# A minibinder against bacterial acylphosphatase

## The starting design and its site

The starting design was a 94-residue minibinder that laid its β-strands across helices and a neighboring loop of a bacterial acylphosphatase. Every structure and binding effect described here was computed, and none was measured in a laboratory.

Target sequence: MGRGQDNGTSRGNEPNGNDWQWLGDAMRVEVTLTGRVQGVGFRGFAQRHAMSLGLRGWVRNRYDGAVEVVAEGERYKLERFIALLREGPPWARVDDVEVRWSEYRGEFASFGVRG

Starting binder sequence: MKTEKKRVNLVISHPDEPEPKLEPLKEPIEVPEGYELNLVPYVGGKVYVTAMIGKEGEPFKVITITTDLPEEEAEKDLERLARKAVAKVLEKLQ

Co-folded model of the target and the binder:
């Protein structure tokens, strides 16, 4: 489904040439991971995979022990990212993954670690 | 199932590098037709390889392989670890 964008291509002239060419459904996802997910390298794992997939957003540890991820990008790439998060790094035990999809907002310039 | 040979890059991440390093595998990999395969080693004190395979409309399969080798030796062994991860992730397609 389009987001009211131009039909063909929409190519912004970005100053640094960092124009993402969102040719499909650009989406936003918020993911909450619970289990043994803190202290096991999860945030670094999430950041590395998000960067590899060209996704933008952030990951953080929550005070209740969960890991929270917000990411934007192509739907297909986000689906791959979620699958990676369900696996987690080798020392994690992911007991539950809550996923909330929403419309792309263009909020992020990179993928960072928060808290 | 039909397979095709694909040239696949290792997408190698390090903790102090903002961008991953791409290294092509020396030999192609037989991949089921229509599937995408991603291989992402991590090298940062510990070494492991995450393999993911899938296509649109199907759940992706993911596997992670670790090693007991020290980081420096494991880094020189990434292709073997990656191919082991491929074998295991392909088993999950069954």
């Amino acid at each position: 489904m389009g987001r009211g964008q131009d039909n063909g291509t929409s190519r912004g002239n970005e100053p640094n040439g960092n124009d993402w060419q969102w040719l499909g459904d650009a989406m936003r996802v918020e993911v909450t991971l619970t289990g043994r997910v803190q202290g096991v390298g999860f945030r670094g794992f999430a950041q590395r995979h998000a960067m590899s997939l060209g996704l933008r957003g952030w990951v953080r540890n929550r005070y209740d022990g969960a890991v929270e991820v917000v990411a934007e990008g192509e739907r297909y790439k986000l689906e791959r990212f979620i699958a990676l998060l369900r696996e987690g790094p080798p020392w994690a035990r992911v007991d539950d993954v809550e996923v909330r999809w929403s419309e792309y907002r263009g909020e992020f310039a990179s993928f960072g670690v928060r808290g | 199932m039909k397979t095709e040979k694909k040239r696949v890059n290792l997408v190698i991440s390090h903790p102090d590098e903002p961008e991953p390093k791409l290294e092509p595998l020396k030999e192609p990999i037989e991949v089921p037709e229509g599937y995408e395969l991603n291989l992402v080693p991590y090298v940062g004190g510990k070494v492991y390889v995450t393999a993911m395979i899938g296509k649109e409309g199907e759940p992706f399969k993911v596997i992670t392989i670790t090693t007991d080798l020290p980081e420096e030796e494991a880094e020189k062994d990434l292709e073997r670890l990656a191919r082991k991860a491929v074998a295991k992730v392909l088993e999950k397609l069954q």

On one side, binder Glu36, Asn38, Met52 and Phe60 gathered around target Arg80, between target Tyr76 and Leu84. In the middle, binder Val40 and Thr50 met target His49. On the other side, binder Tyr48 rested against target Phe45, Pro90 and Trp91. Each round edited the running best and was compared with it.

## The binder's sheet and its flanking loop

Round 1 tried F60R, which ranked far lower. Binder Phe60, in a loop, had lain against target Tyr76, Glu79, Arg80 and Ala83, and the arginine variant could not be placed reliably. A positive charge beside target Arg80 may have been unfavorable.

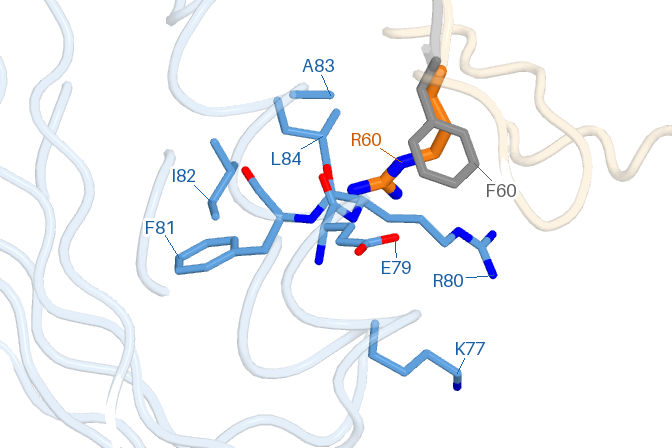
F60R overlaid on the earlier pose near target Glu79, Arg80 and Ala83, with the old side chain gray, the new one orange and target residues blue. Each close-up shows one of several predicted models, with close polar atoms joined by dashes; the text goes by what most predictions agree on, which may be fewer bonds.

In round 2, T50N ranked far lower. Binder Thr50, on strand 6, had touched target His49; with asparagine, no dependable binding arrangement emerged. Threonine's methyl group and β-branching suit a packed strand, so losing them plausibly mattered.

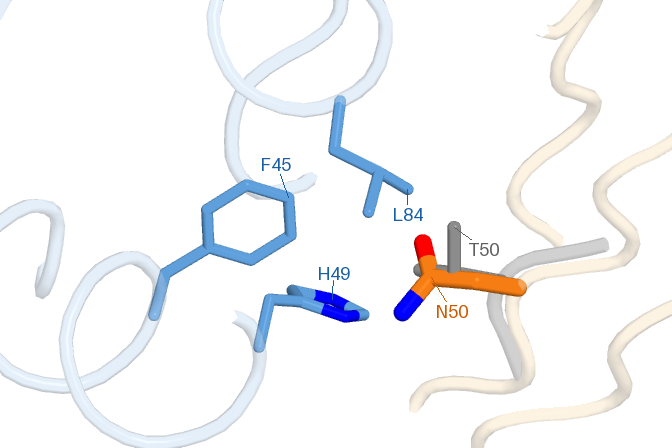
T50N overlaid on the earlier pose, with target Phe45, His49 and Leu84.

Round 3 combined E36L+V40T and was predicted to bind more weakly. On binder strand 5, Glu36 had hydrogen-bonded to target Tyr76 and formed a salt bridge with Arg80, neither possible for a leucine side chain. The binder settled differently, with Leu36 against target Trp20 and position 40 moving from target His49 to Glu79. Neither edit could be blamed alone.

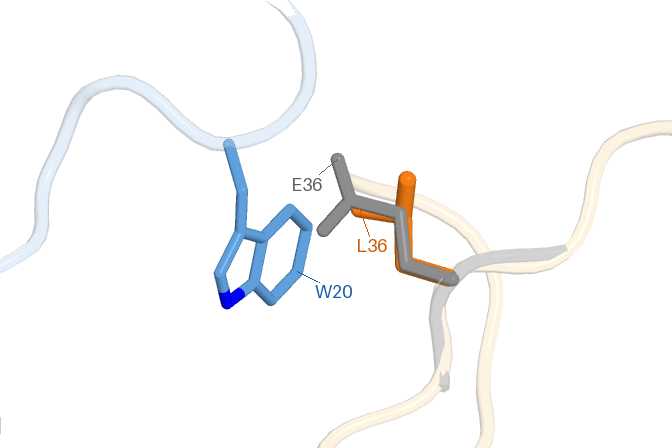
E36L beside target Trp20, with the old binder overlaid on the new pose.

N38Q+V40E, in round 4, ranked far lower. Binder Asn38 had hydrogen-bonded to target Arg80 and Val40 had met target His49, but the variant's placement was uncertain. The longer amide, the charge at a nonpolar contact, or both could have been responsible.

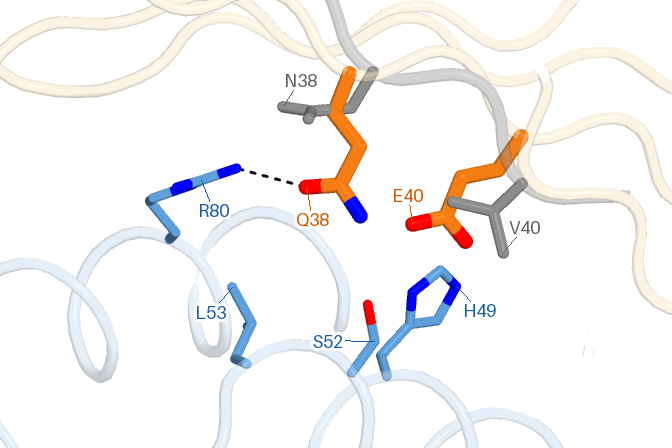
N38Q+V40E with target His49, Ser52, Leu53 and Arg80.

Round 5 tested F60P, and predicted binding was far weaker. No trustworthy pose replaced the one with binder Phe60 along the target's Tyr76–Ala83 stretch. Proline has little reach and restricts the backbone, which may have distorted the loop.

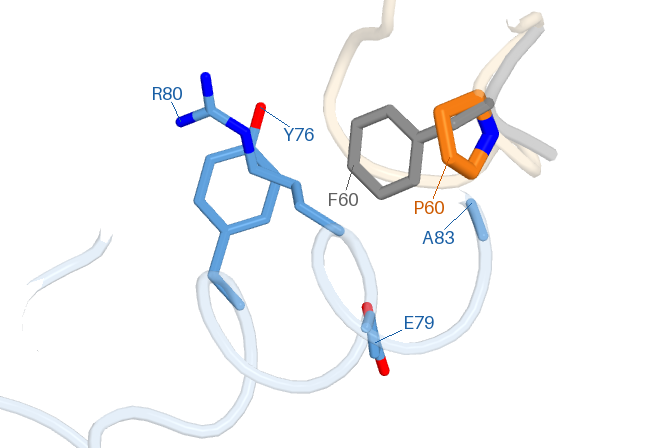
F60P overlaid on the earlier pose, with target Tyr76, Glu79, Arg80 and Ala83.

## Binder strand 6 and the nearby loops

Round 6 introduced K46A, which ranked higher and became the running best. Binder Lys46, in a loop, had leaned on target Trp91, whereas alanine kept no consistent target contact in this comparison. The contacts did not explain the gain, though shedding a flexible, charged side chain may have helped.

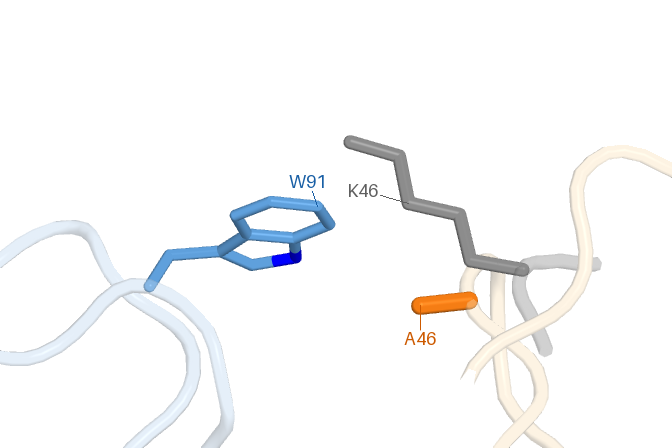
K46A beside target Trp91.

With M52I in round 7, the binder was predicted to bind more tightly, and this edit joined K46A in the running best. Both side chains at this strand 6 position touched target Arg80 and Leu84. Isoleucine is less flexible and favors β-strands, so it may have held the same nonpolar contact more firmly.

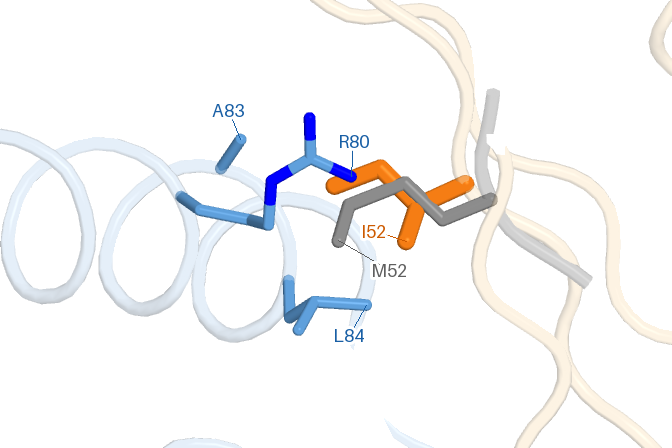
M52I with target Arg80, Ala83 and Leu84.

Round 8 followed with I52T, which ranked lower. Threonine still reached target Arg80 and Leu84, but binder Asn38 lost its hydrogen bond to Arg80. A shorter side chain probably filled the space less well.

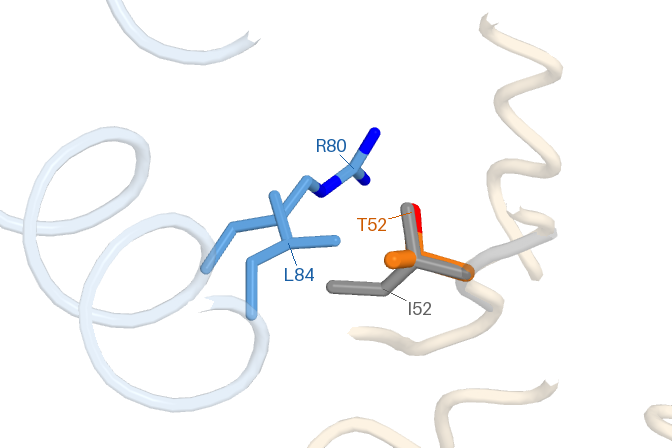
I52T with target Arg80 and Leu84, the old binder overlaid on the new pose.

Y48H+F60N ranked far lower in round 9. Binder Tyr48 had covered target Phe45, Pro90 and Trp91, while Phe60 had sat over the helix carrying target Arg80. The variant had no reliable placement. Both sides of the interface received smaller, more polar residues at once, so their effects could not be separated.

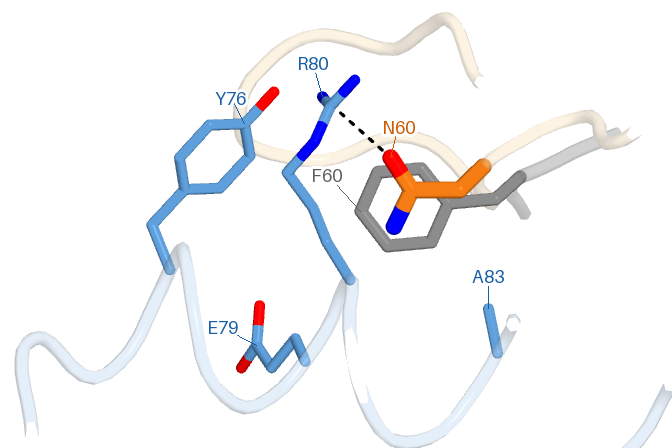
F60N with target Tyr76, Glu79, Arg80 and Ala83.

## Binder loops and the patch around target Arg80

Round 10 made the edit P15E, and predicted binding became far weaker. Binder Pro15, in a loop, had nestled against target Gln47 and Arg48; glutamate only grazed Arg48. The opposite charges yielded no salt bridge, and proline's compact ring and rigidity apparently served better.

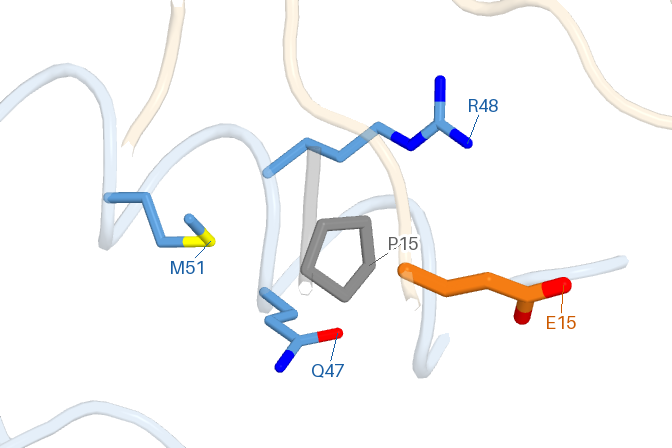
P15E with target Gln47, Arg48 and Met51.

In round 11, I52V ranked far lower. Binder Val52 touched target Arg80 and Leu84, as isoleucine had. Together with threonine, this suggested that β-branching was insufficient without isoleucine's extra carbon. The contacts left unexplained why valine fared so poorly.

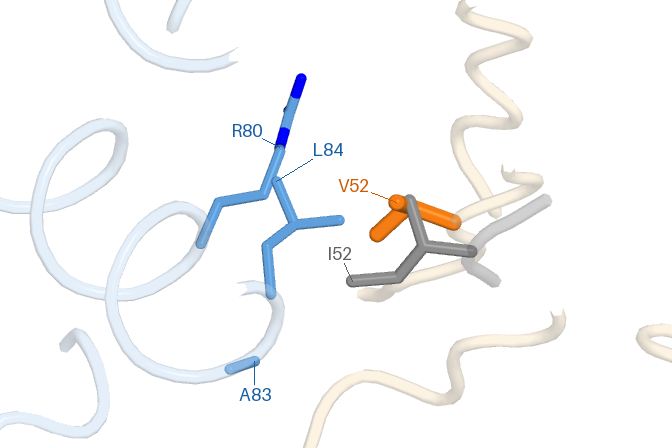
I52V with target Arg80, Ala83 and Leu84.

P20Y, the edit in round 12, was predicted to bind far more weakly. Binder Pro20, another loop residue, had only brushed target Met51 and Ser52. Tyrosine made fuller contact with Ser52, but binder Pro15 came away from target Gln47. The proline may have mattered mainly for shaping the loop.

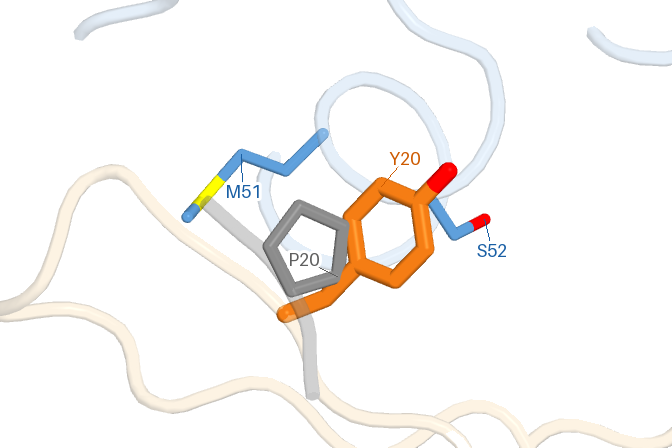
P20Y with target Met51 and Ser52.

Round 13 paired N38D+F60Q, which ranked higher, and both edits entered the running best. Binder Asp38 turned the hydrogen bond with target Arg80 into a salt bridge. Binder Gln60 gave up contact with target Glu79 but stayed against Tyr76, Arg80 and Ala83, adding hydrogen bonds to Tyr76 and Arg80.

The backbones of binder Glu36 and Ile52 also gained hydrogen bonds to target Arg80, while Glu36 lost its salt bridge there and binder Tyr42 lost contact with target Gly44. Surrounding the arginine with hydrogen-bond acceptors plausibly explained the gain, but neither edit was tested alone.

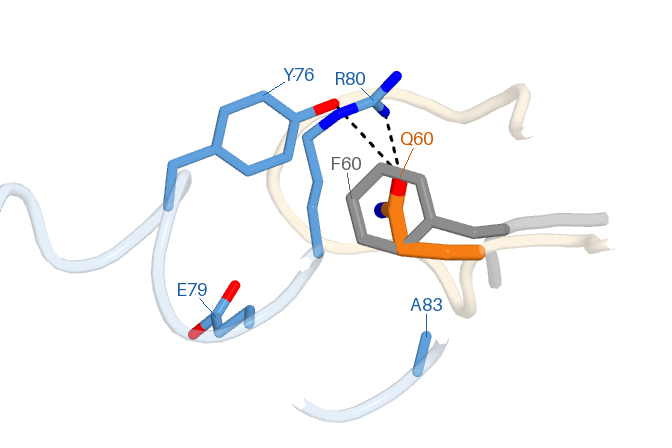
F60Q with target Tyr76, Glu79, Arg80 and Ala83.

## The two sides of the interface

Round 14 tried Y48D, and the design ranked far lower. Binder Tyr48 had spread its ring across target Phe45, Pro90 and Trp91; with aspartate, no convincing pose was found. This patch probably needed a large aromatic side chain, a reading also consistent with the earlier variant containing His48.

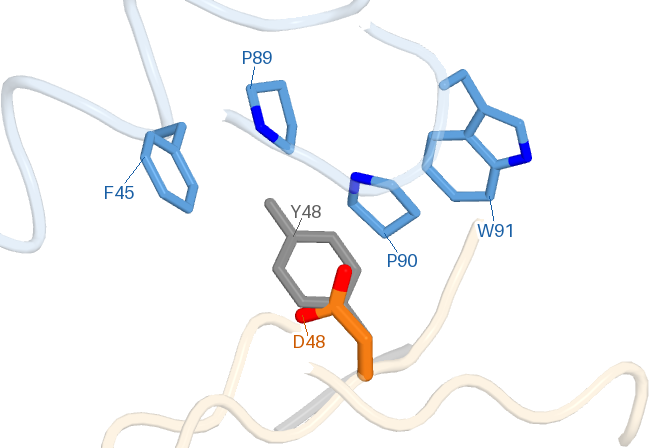
Y48D overlaid on the earlier pose, with target Phe45, Pro89, Pro90 and Trp91.

H14K left the ranking about the same in round 15 and was not kept. Binder His14, in a loop, had skimmed target Arg48 and Met51, and lysine skimmed only Met51. Such marginal contacts presumably contributed little.

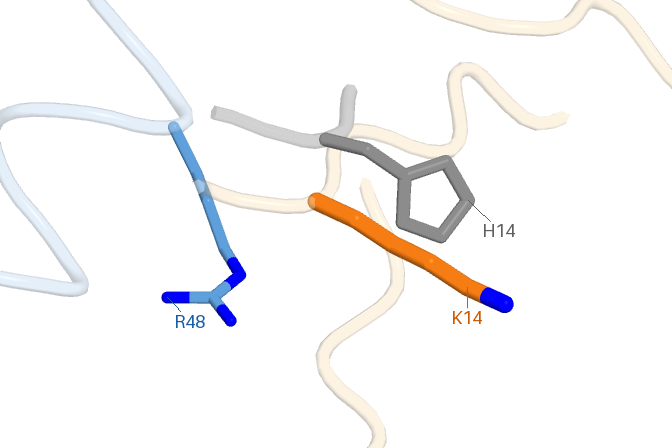
H14K beside target Arg48.

For L37Y in round 16, predicted binding was weaker. Leucine and tyrosine at this binder strand 5 position both made only glancing contact with target Arg80. However, the backbone hydrogen bonds from binder Glu36 and Ile52 to Arg80 disappeared, suggesting that the bulkier ring disturbed its neighbors.

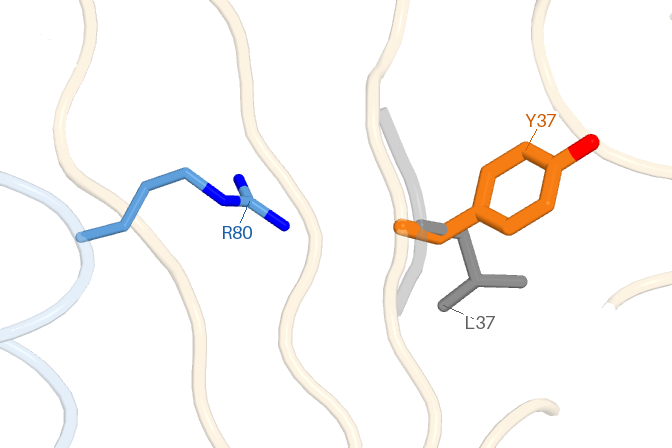
L37Y beside target Arg80.

Round 17 brought G54W, which ranked far lower. Binder Gly54, on strand 6, had hydrogen-bonded through its backbone to target Tyr76. Tryptophan instead lay against target Arg80 and Ala83, and the binder shifted.

New contacts linked binder Ser13, Glu36 and Val40 to target Ser52, Arg80 and Leu84, respectively. Yet binder Thr50 left target His49, and the Glu36 and Ile52 backbone bonds to Arg80 were lost. Glycine's lack of a side chain had probably allowed the close approach.

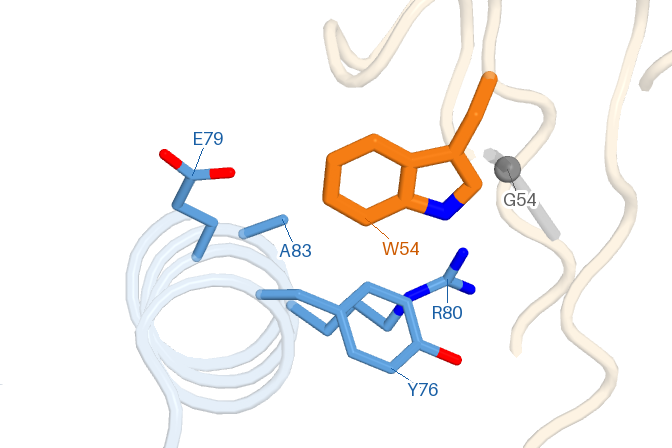
G54W with target Tyr76, Glu79, Arg80 and Ala83.

## What the target wants from a binder

The best design overall carried N38D+K46A+M52I+F60Q. It ranked far higher than the start, and its interface was predicted with confidence.

Final binder sequence: MKTEKKRVNLVISHPDEPEPKLEPLKEPIEVPEGYELDLVPYVGGAVYVTAIIGKEGEPQKVITITTDLPEEEAEKDLERLARKAVAKVLEKLQ

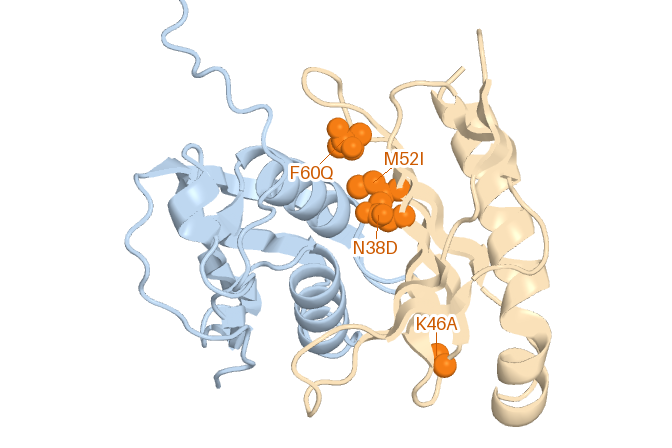
The final complex, with the target pale blue, the binder pale orange and the side chains that differ from the start as orange spheres.

The predictions favored a polar network around target Arg80. Binder Asp38 and Gln60, supported only as a pair, supplied a negative charge and an amide, with backbone bonds from Glu36 and Ile52 alongside. In the final model, binder Glu36 also formed a salt bridge with target Lys77. Isoleucine was the preferred side chain at binder position 52 for meeting target Leu84, and glycine suited position 54 beside target Tyr76.

Elsewhere, the predictions favored aromatic binder Tyr48 over target Phe45, Pro90 and Trp91, and β-branched Thr50 against target His49. They also preferred binder prolines at 15 and 20, and a small alanine at 46, which did touch target Trp91 in the final model.

The binder edits they disfavored were arginine or proline at 60, shorter side chains at 52, aspartate at 48, asparagine at 50, glutamate at 15, and bulky rings at 20, 37 or 54. A new local contact was a poor guide when it came at the expense of established ones nearby.